Engineer: The target is the PadR N-terminal domain-containing transcription regulator from Alphaproteobacteria: MDIAAWQTQLRKGAAELAVLSVLGRGERYGLQLLHAVNAAGELVTEGGLYPLLSRLEKSGRIAARWDVPATGNPRKFYTLTDEGRRLAAEMRAGWIAFRTTIATIVEQEDEHGA

The starting nanobody, numbered sequentially along its chain, is: QVQLVESGGGSVQAGGSLRLSCAASGYTSSIPFIAWFRQAPGKGDERVAVILTNSGLINYADSVKGRFTISQDNAKNTVYLQMNSLKPEDTALYYCASLGERGLDYEWQNWGQGTQVTVSS

Backbone model:
Amino acid sequence: MDIAAWQTQLRKGAAELAVLSVLGRGERYGLQLLHAVNAAGELVTEGGLYPLLSRLEKSGRIAARWDVPATGNPRKFYTLTDEGRRLAAEMRAGWIAFRTTIATIVEQEDEHGA
Amino acid sequence: QVQLVESGGGSVQAGGSLRLSCAASGYTSSIPFIAWFRQAPGKGDERVAVILTNSGLINYADSVKGRFTISQDNAKNTVYLQMNSLKPEDTALYYCASLGERGLDYEWQNWGQGTQVTVSS
């Protein structure tokens, strides 16, 4: 596995939690959600986000509503469901434990002959 | 593929009424929205009314509020535009479109050819 493929697996593993976390702070339409998830660095592509949203909606973790502005195109806004909020809380707790475990191993200082 | 066909246009005196029809053919499982647009000579398109067919959400342009009514007949896969208190300014080609997906966004698609409405003073 090359470095790019490895990085893709990391992003893929975190993408669902990131999406649910952003939606926990308020509803978003698809492009707005893409920008919010990627605000601190590219985590998900448009091509990756679309299937993820479809799966989350189909599984009942997010729901959608339509906004019909006076001008411009209708937009599909996504919100967390009760199940989505429950899952996001569980995933966040698991992430914190995982982050701590990995940080302890990977960020350990090298021993020096000082 | 969805196809939309308009009918019911014609000529009428100011203050009169017309009812337009937008008939959908093809399989319609992916048409949650139908909208009516109009284009007057030398002007851009204006969206005059929109309906979300599965929930009944309706929106009108300010220029037609209180005069136009959008409605649907699900048994006939048809959306109507009842136009009352018509003004010469309502003279336009009226046409309908359905909402389709484009990436993470949506846009109007499946444009009909239109039906002419002419309102004389």

Where do they meet?

Analyst: The site spans the target's helical residues G30, L31, L34, E46, L49, Y50 and L53, strand residues W66 and K76, and the loop from V68 to P74. The nanobody contacts it through all three CDRs and framework R47. Every structure and outcome here is a computed prediction, untested by experiment.

Engineer: Were the binder to carry P32V in CDR1 and E101D in CDR3, how would it fare?

Analyst: Likely better than the start, so both carry forward into the incumbent, our best design so far. V32 packs on target W66, where proline made no steady contact. E101 only hydrogen-bonded to target Y50; the shorter D101 bonds to it through side chain and backbone, packs on Y50 and W66, and forms a salt bridge with target K76. Either substitution could contribute, although binder L104 loses a backbone bond to target E46.

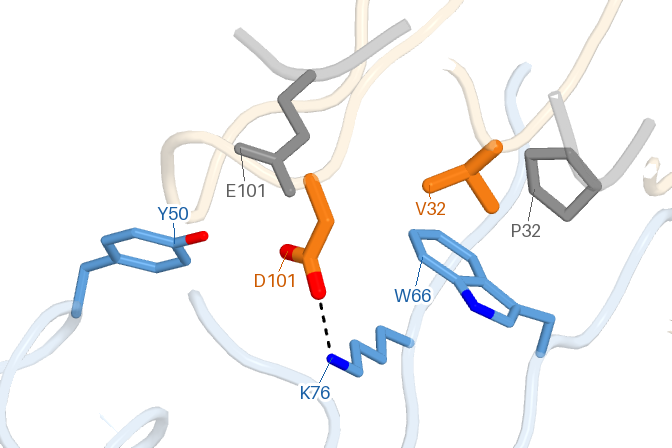
E101D and P32V near target Y50, W66 and K76, with old side chains gray, new ones orange and target residues blue. Each close-up shows one of several predicted models, with close polar atoms joined by dashes; only those that persist from model to model count as bonds in the text.

Engineer: How do L57V in CDR2 and D101G look for binding?

Analyst: Poor; predicted binding deteriorates. L57 only grazed target W66, and valine loses that touch. Glycine gives up the aspartate's hydrogen bonds and salt bridge, probably the greater cost.

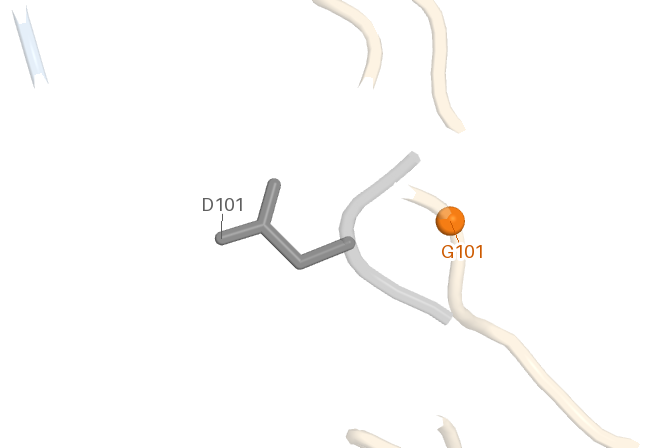
D101G, with the old binder laid onto the new pose and no target residue close enough to draw.

Engineer: Which direction does affinity move with D105I and Q109E in CDR3?

Analyst: Upward, in the prediction, and both are kept. D105 brushed target E46, acid against acid, whereas I105 packs on the hydrophobic target L31, plausibly a better match. Neither residue at 109 makes steady contact.

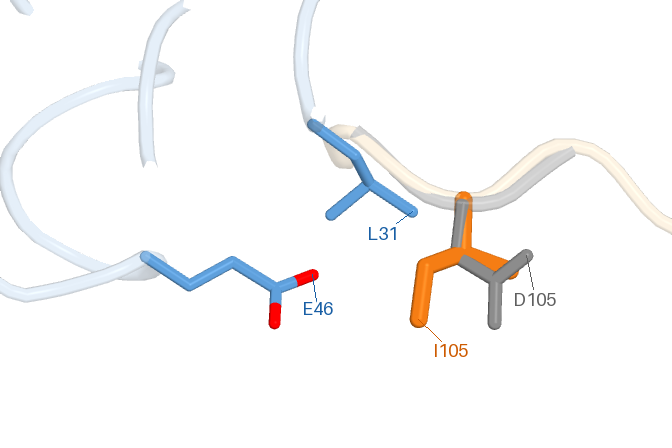
D105I beside target L31 and E46.

Engineer: Suppose G100H, R102H and Y106H were introduced into CDR3. What would happen to binding?

Analyst: It would likely improve, making this the incumbent. Position 100 stays off the target and 102 still grazes target Y50. H106 keeps tyrosine's packing on target W66 and backbone bond to N73, but leaves K76. Binder L99 regains packing on W66. These contacts do not clearly explain the gain.

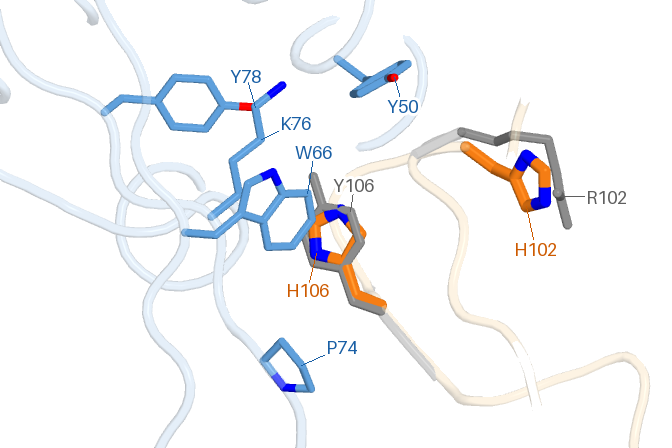
Y106H and R102H with target Y50, W66, P74, K76 and Y78.

Engineer: Do F33A in CDR1 and D101E favour binding or disfavour it?

Analyst: They are predicted to disfavour it. Alanine abandons the phenylalanine's packing on target W66, V68 and P74. Glutamate keeps the salt bridge to target K76, but loses the hydrogen bonds to Y50 and brings its charge near target E57. Both could hurt.

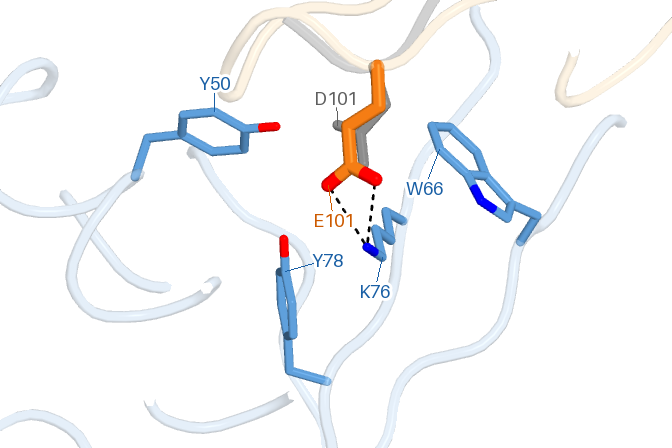
D101E among target Y50, W66, K76 and Y78.

Engineer: Will the target be bound less tightly after L52A and N59Q in CDR2?

Analyst: No, about equally tightly in the model, so the incumbent stays. Alanine loses a faint touch on target W66. Q59 still packs on target V68 and adds hydrogen bonds to the V68 and P69 backbone, without a net gain for the pair.

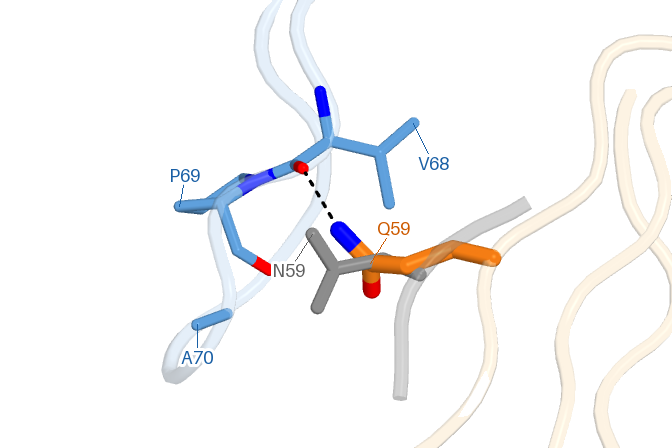
N59Q beside target V68, P69 and A70.

Engineer: Were the binder to carry L104V and W108H in CDR3, how would this round go?

Analyst: Likely far worse than the incumbent. L104 filled a pocket formed by target G30, L34, E46, L49 and Y50, while W108 packed on target P74 and hydrogen-bonded to N73. The variant has no reliable pose, so lost packing from the smaller side chains is only an inference.

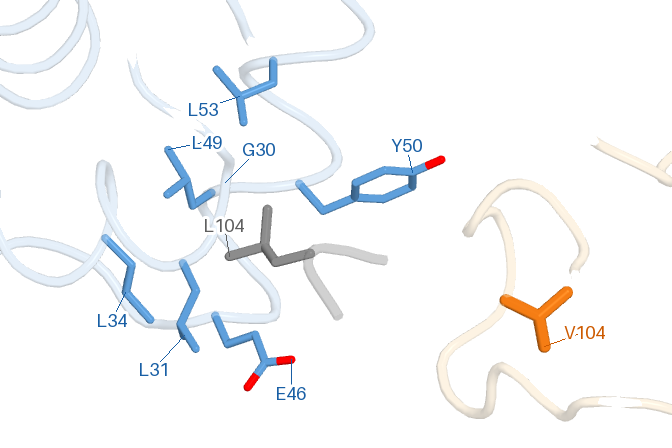
L104V laid onto the earlier design's pose, with target G30, L31, L34, E46, L49, Y50 and L53.

Engineer: How do V32Y and G103W look?

Analyst: Very poor; modelled binding falls sharply. Y32 packs on target W66 as valine did. G103 merely brushed target Y50, whereas tryptophan presses on G30, E46, L49, Y50 and L53. Binder D101 meanwhile loses its hold on Y50, so the added bulk may displace more useful contacts.

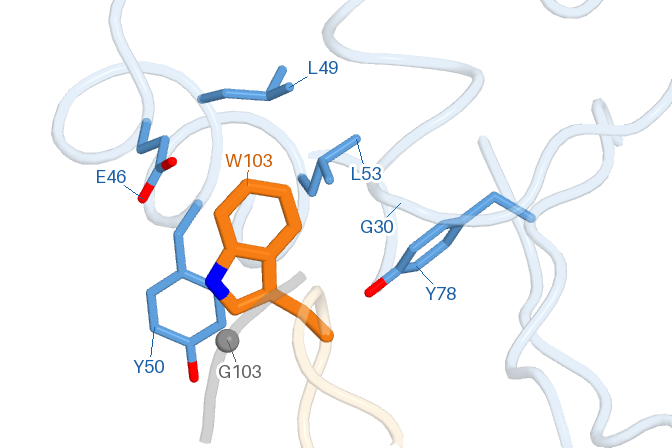
G103W with target G30, E46, L49, Y50, L53 and Y78.

Engineer: Which way does affinity move with H106Y and W108G?

Analyst: Steeply downward, as computed. H106 lay on target W66 and W108 on P74, both bonding to N73, but the variant cannot be placed with confidence. Earlier designs accommodated Y106, which makes the loss of the ring at 108 the likelier cause.

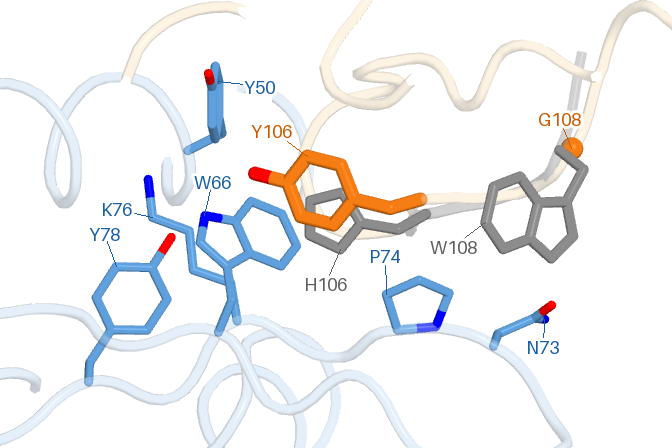
H106Y and W108G with target Y50, W66, N73, P74, K76 and Y78.

Engineer: Suppose D101W and H102I were introduced?

Analyst: Binding would probably weaken greatly. I102 grazes target Y50 just as histidine did. W101 packs on Y50 but loses the hydrogen bonds and cannot pair a charge with target K76, suggesting that bulk does not replace the aspartate's polar contacts.

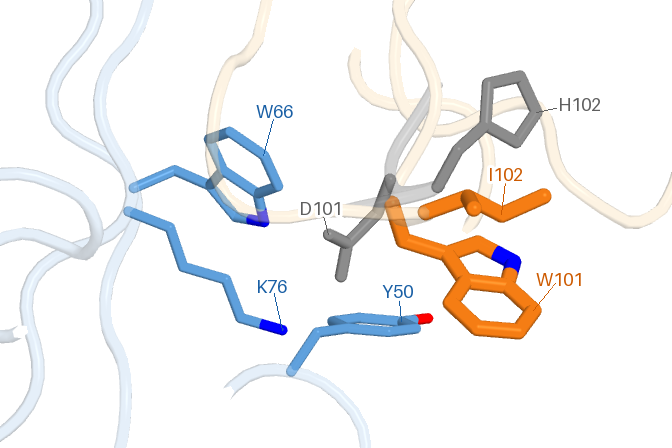
D101W and H102I near target Y50, W66 and K76.

Engineer: Do L104F and I105V favour binding?

Analyst: They disfavour it, by prediction. F104 reaches target L31 and L53 but leaves L34, so the flat ring may fit the pocket less well. I105, by now only brushing target E46, becomes a valine without steady contact.

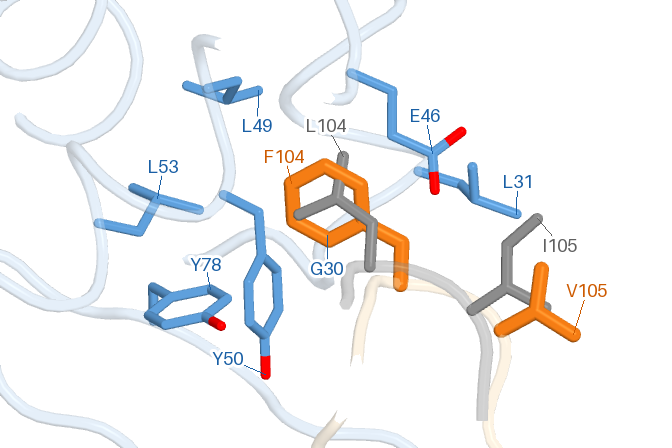
L104F and I105V with target G30, L31, E46, L49, Y50, L53 and Y78.

Engineer: Will the target be bound less tightly after F33M and, in CDR3, E107V?

Analyst: No, the expected strength is about equal, and the incumbent stands. Flexible, hydrophobic methionine covers target W66, V68 and P74 as phenylalanine did. Position 107 skims target N73 either way. Binder H106 and W108 lose their bonds to N73, which may therefore be dispensable.

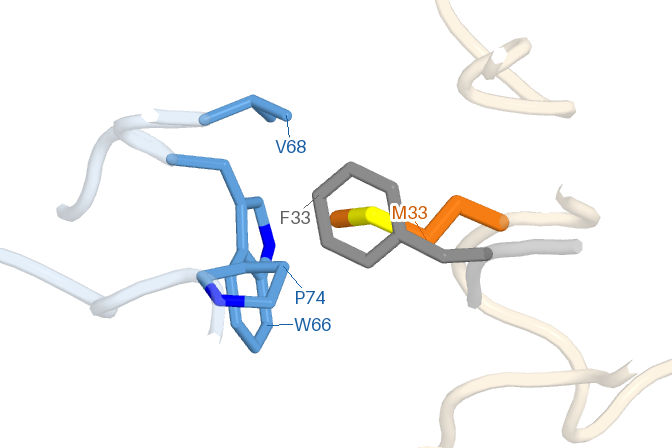
F33M against target W66, V68 and P74.

Engineer: Were the binder to carry H102I, G103M and H106W, how would it fare?

Analyst: Likely far worse. I102 and M103 touch the target only lightly. W106 keeps histidine's contacts and adds target R75 and K76, while binder L104 slips off target L34. The larger residues may unseat the loop, though the contacts hardly explain so large a drop.

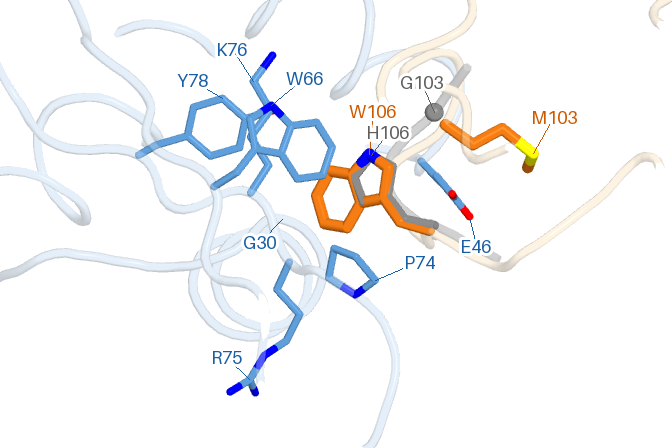
H106W and G103M with target G30, E46, W66, P74, R75, K76 and Y78.

Engineer: How does a round with F33L and L104I look?

Analyst: Poor; computed binding deteriorates. L33 keeps target V68 and P74 but loses W66. I104 meets the same pocket residues as leucine, yet binder D101 loses its side-chain bond and packing with target Y50. Branching nearer the backbone might shift the loop, but neither substitution is isolated.

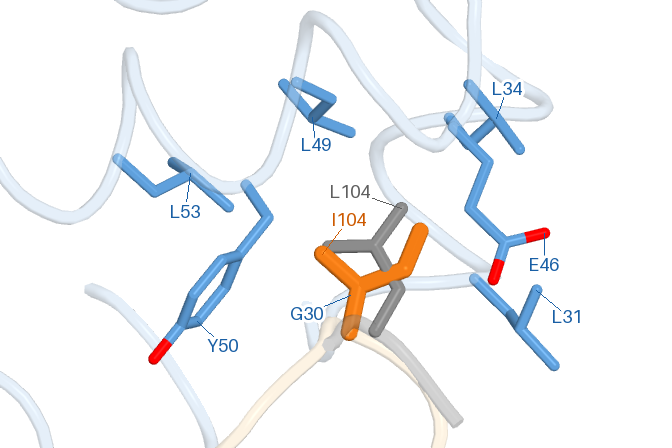
L104I among target G30, L31, L34, E46, L49, Y50 and L53.

Engineer: Which direction does affinity move with L52F, L57N and D101N?

Analyst: Downward, in the model. F52 packs on target W66, which leucine only grazed, and position 57 stays out of contact. Neutral N101 trades the salt bridge with target K76 for a hydrogen bond and holds Y50 only through the backbone. That suggests the charge matters as well as the size.

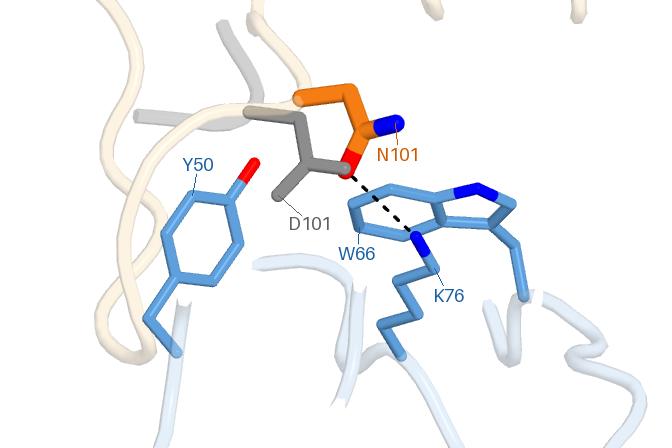
D101N beside target Y50, W66 and K76.

Engineer: Suppose F33W and, in CDR3, L99V were introduced. What then?

Analyst: Binding would probably be much weaker. W33 covers the same target residues as phenylalanine, but the shorter V99 no longer reaches target W66 or P74. Binder V32 also leaves W66 and D101 loosens from target Y50, a rearrangement that new contacts elsewhere apparently cannot offset.

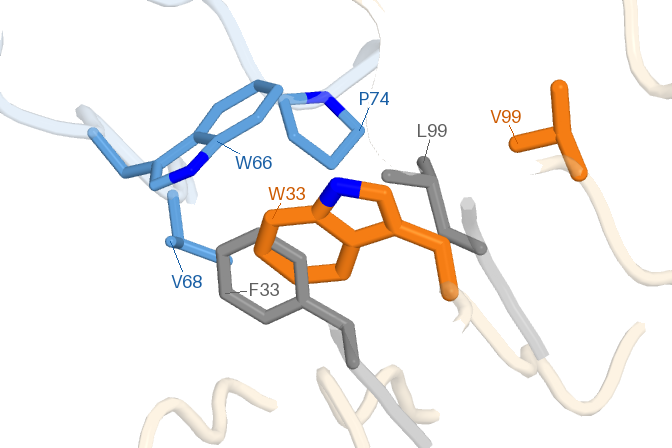
F33W and L99V near target W66, V68 and P74.

Engineer: Do F33M and W108F favour binding or disfavour it?

Analyst: Neither, the prediction suggests, so the incumbent remains. M33 again preserves the packing. F108 cannot hydrogen-bond to target N73 but still rests on P74, implying that a large hydrophobic ring matters more here than the bond.

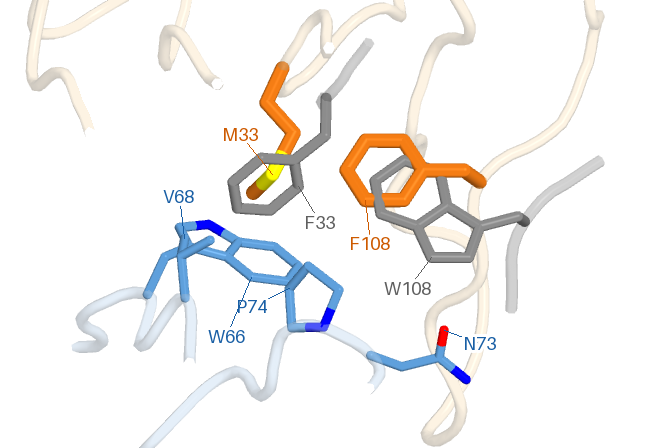
F33M and W108F with target W66, V68, N73 and P74.

Engineer: Will the target be bound less tightly after F33Y, L52F and N59F?

Analyst: Yes, far less tightly, as modelled. Each new residue meets the same target partners as before: W66, V68 and P74 for Y33, a trace of W66 for F52, and V68 for F59. Binder D101 loses packing on target Y50, and W108 its bond to N73. Crowding is possible, but the contacts leave the size of the loss unexplained.

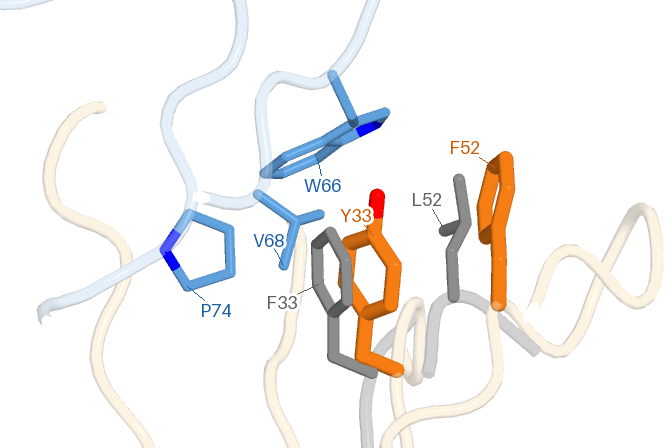
F33Y and L52F near target W66, V68 and P74.

Engineer: Were the binder to carry G103P and L104T, how would it fare?

Analyst: Likely far worse. P103 packs on target Y50, and T104 gains L31 and a hydrogen bond to E46 but leaves L49 and Y50. Binder D101 loses Y50 too. Proline may constrain the loop, and small, polar threonine probably suits this largely hydrophobic pocket poorly.

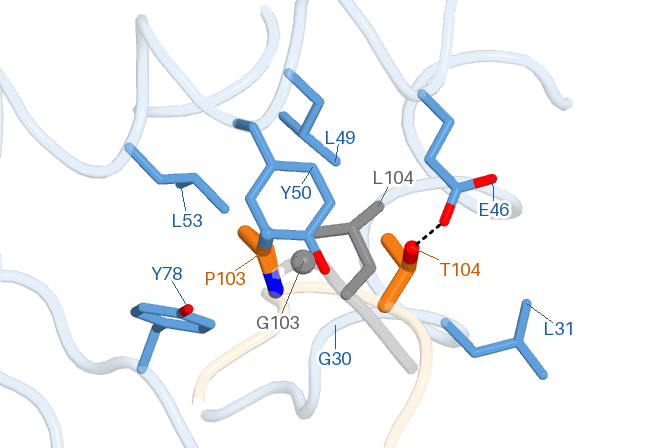
L104T and G103P with target G30, L31, E46, L49, Y50, L53 and Y78.

Engineer: Which design is best overall?

Analyst: The incumbent from round four, carrying P32V, G100H, E101D, R102H, D105I, Y106H and Q109E. It is predicted to bind far better than the start, with a confidently modelled interface: QVQLVESGGGSVQAGGSLRLSCAASGYTSSIVFIAWFRQAPGKGDERVAVILTNSGLINYADSVKGRFTISQDNAKNTVYLQMNSLKPEDTALYYCASLHDHGLIHEWENWGQGTQVTVSS

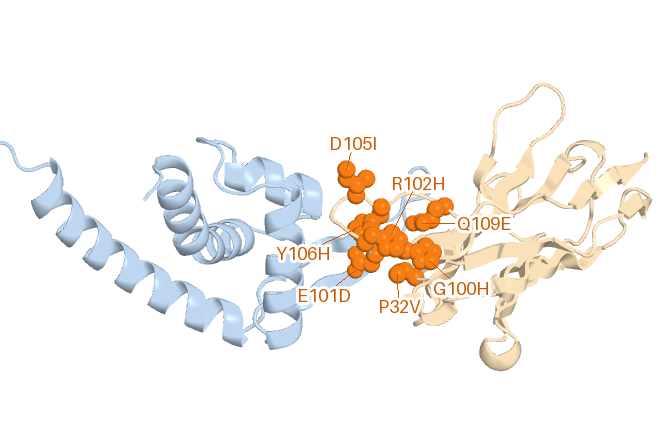
The whole final complex, with the target pale blue, the binder pale orange and side chains that differ from the start as orange spheres.

Engineer: What does this target want from a binder?

Analyst: The predictions favour a short acid at binder position 101, bridging target Y50 and K76, and leucine at 104 in the helical pocket, with glycine at 103. They favour hydrophobic cover over target W66, V68 and P74, supplied by valine at 32, phenylalanine or methionine at 33, leucine at 99 and tryptophan or phenylalanine at 108. Binder H106 also lies on W66, while R47 holds the target loop's backbone and N59 rests on V68.

Because substitutions came in groups, individual credit is uncertain. Still, the predictions argue against removing the charge at 101, giving 103 a side chain, reshaping 104, shrinking 99, using small residues at 33 or 108, and adding bulk that loosens the binder's hold on target Y50.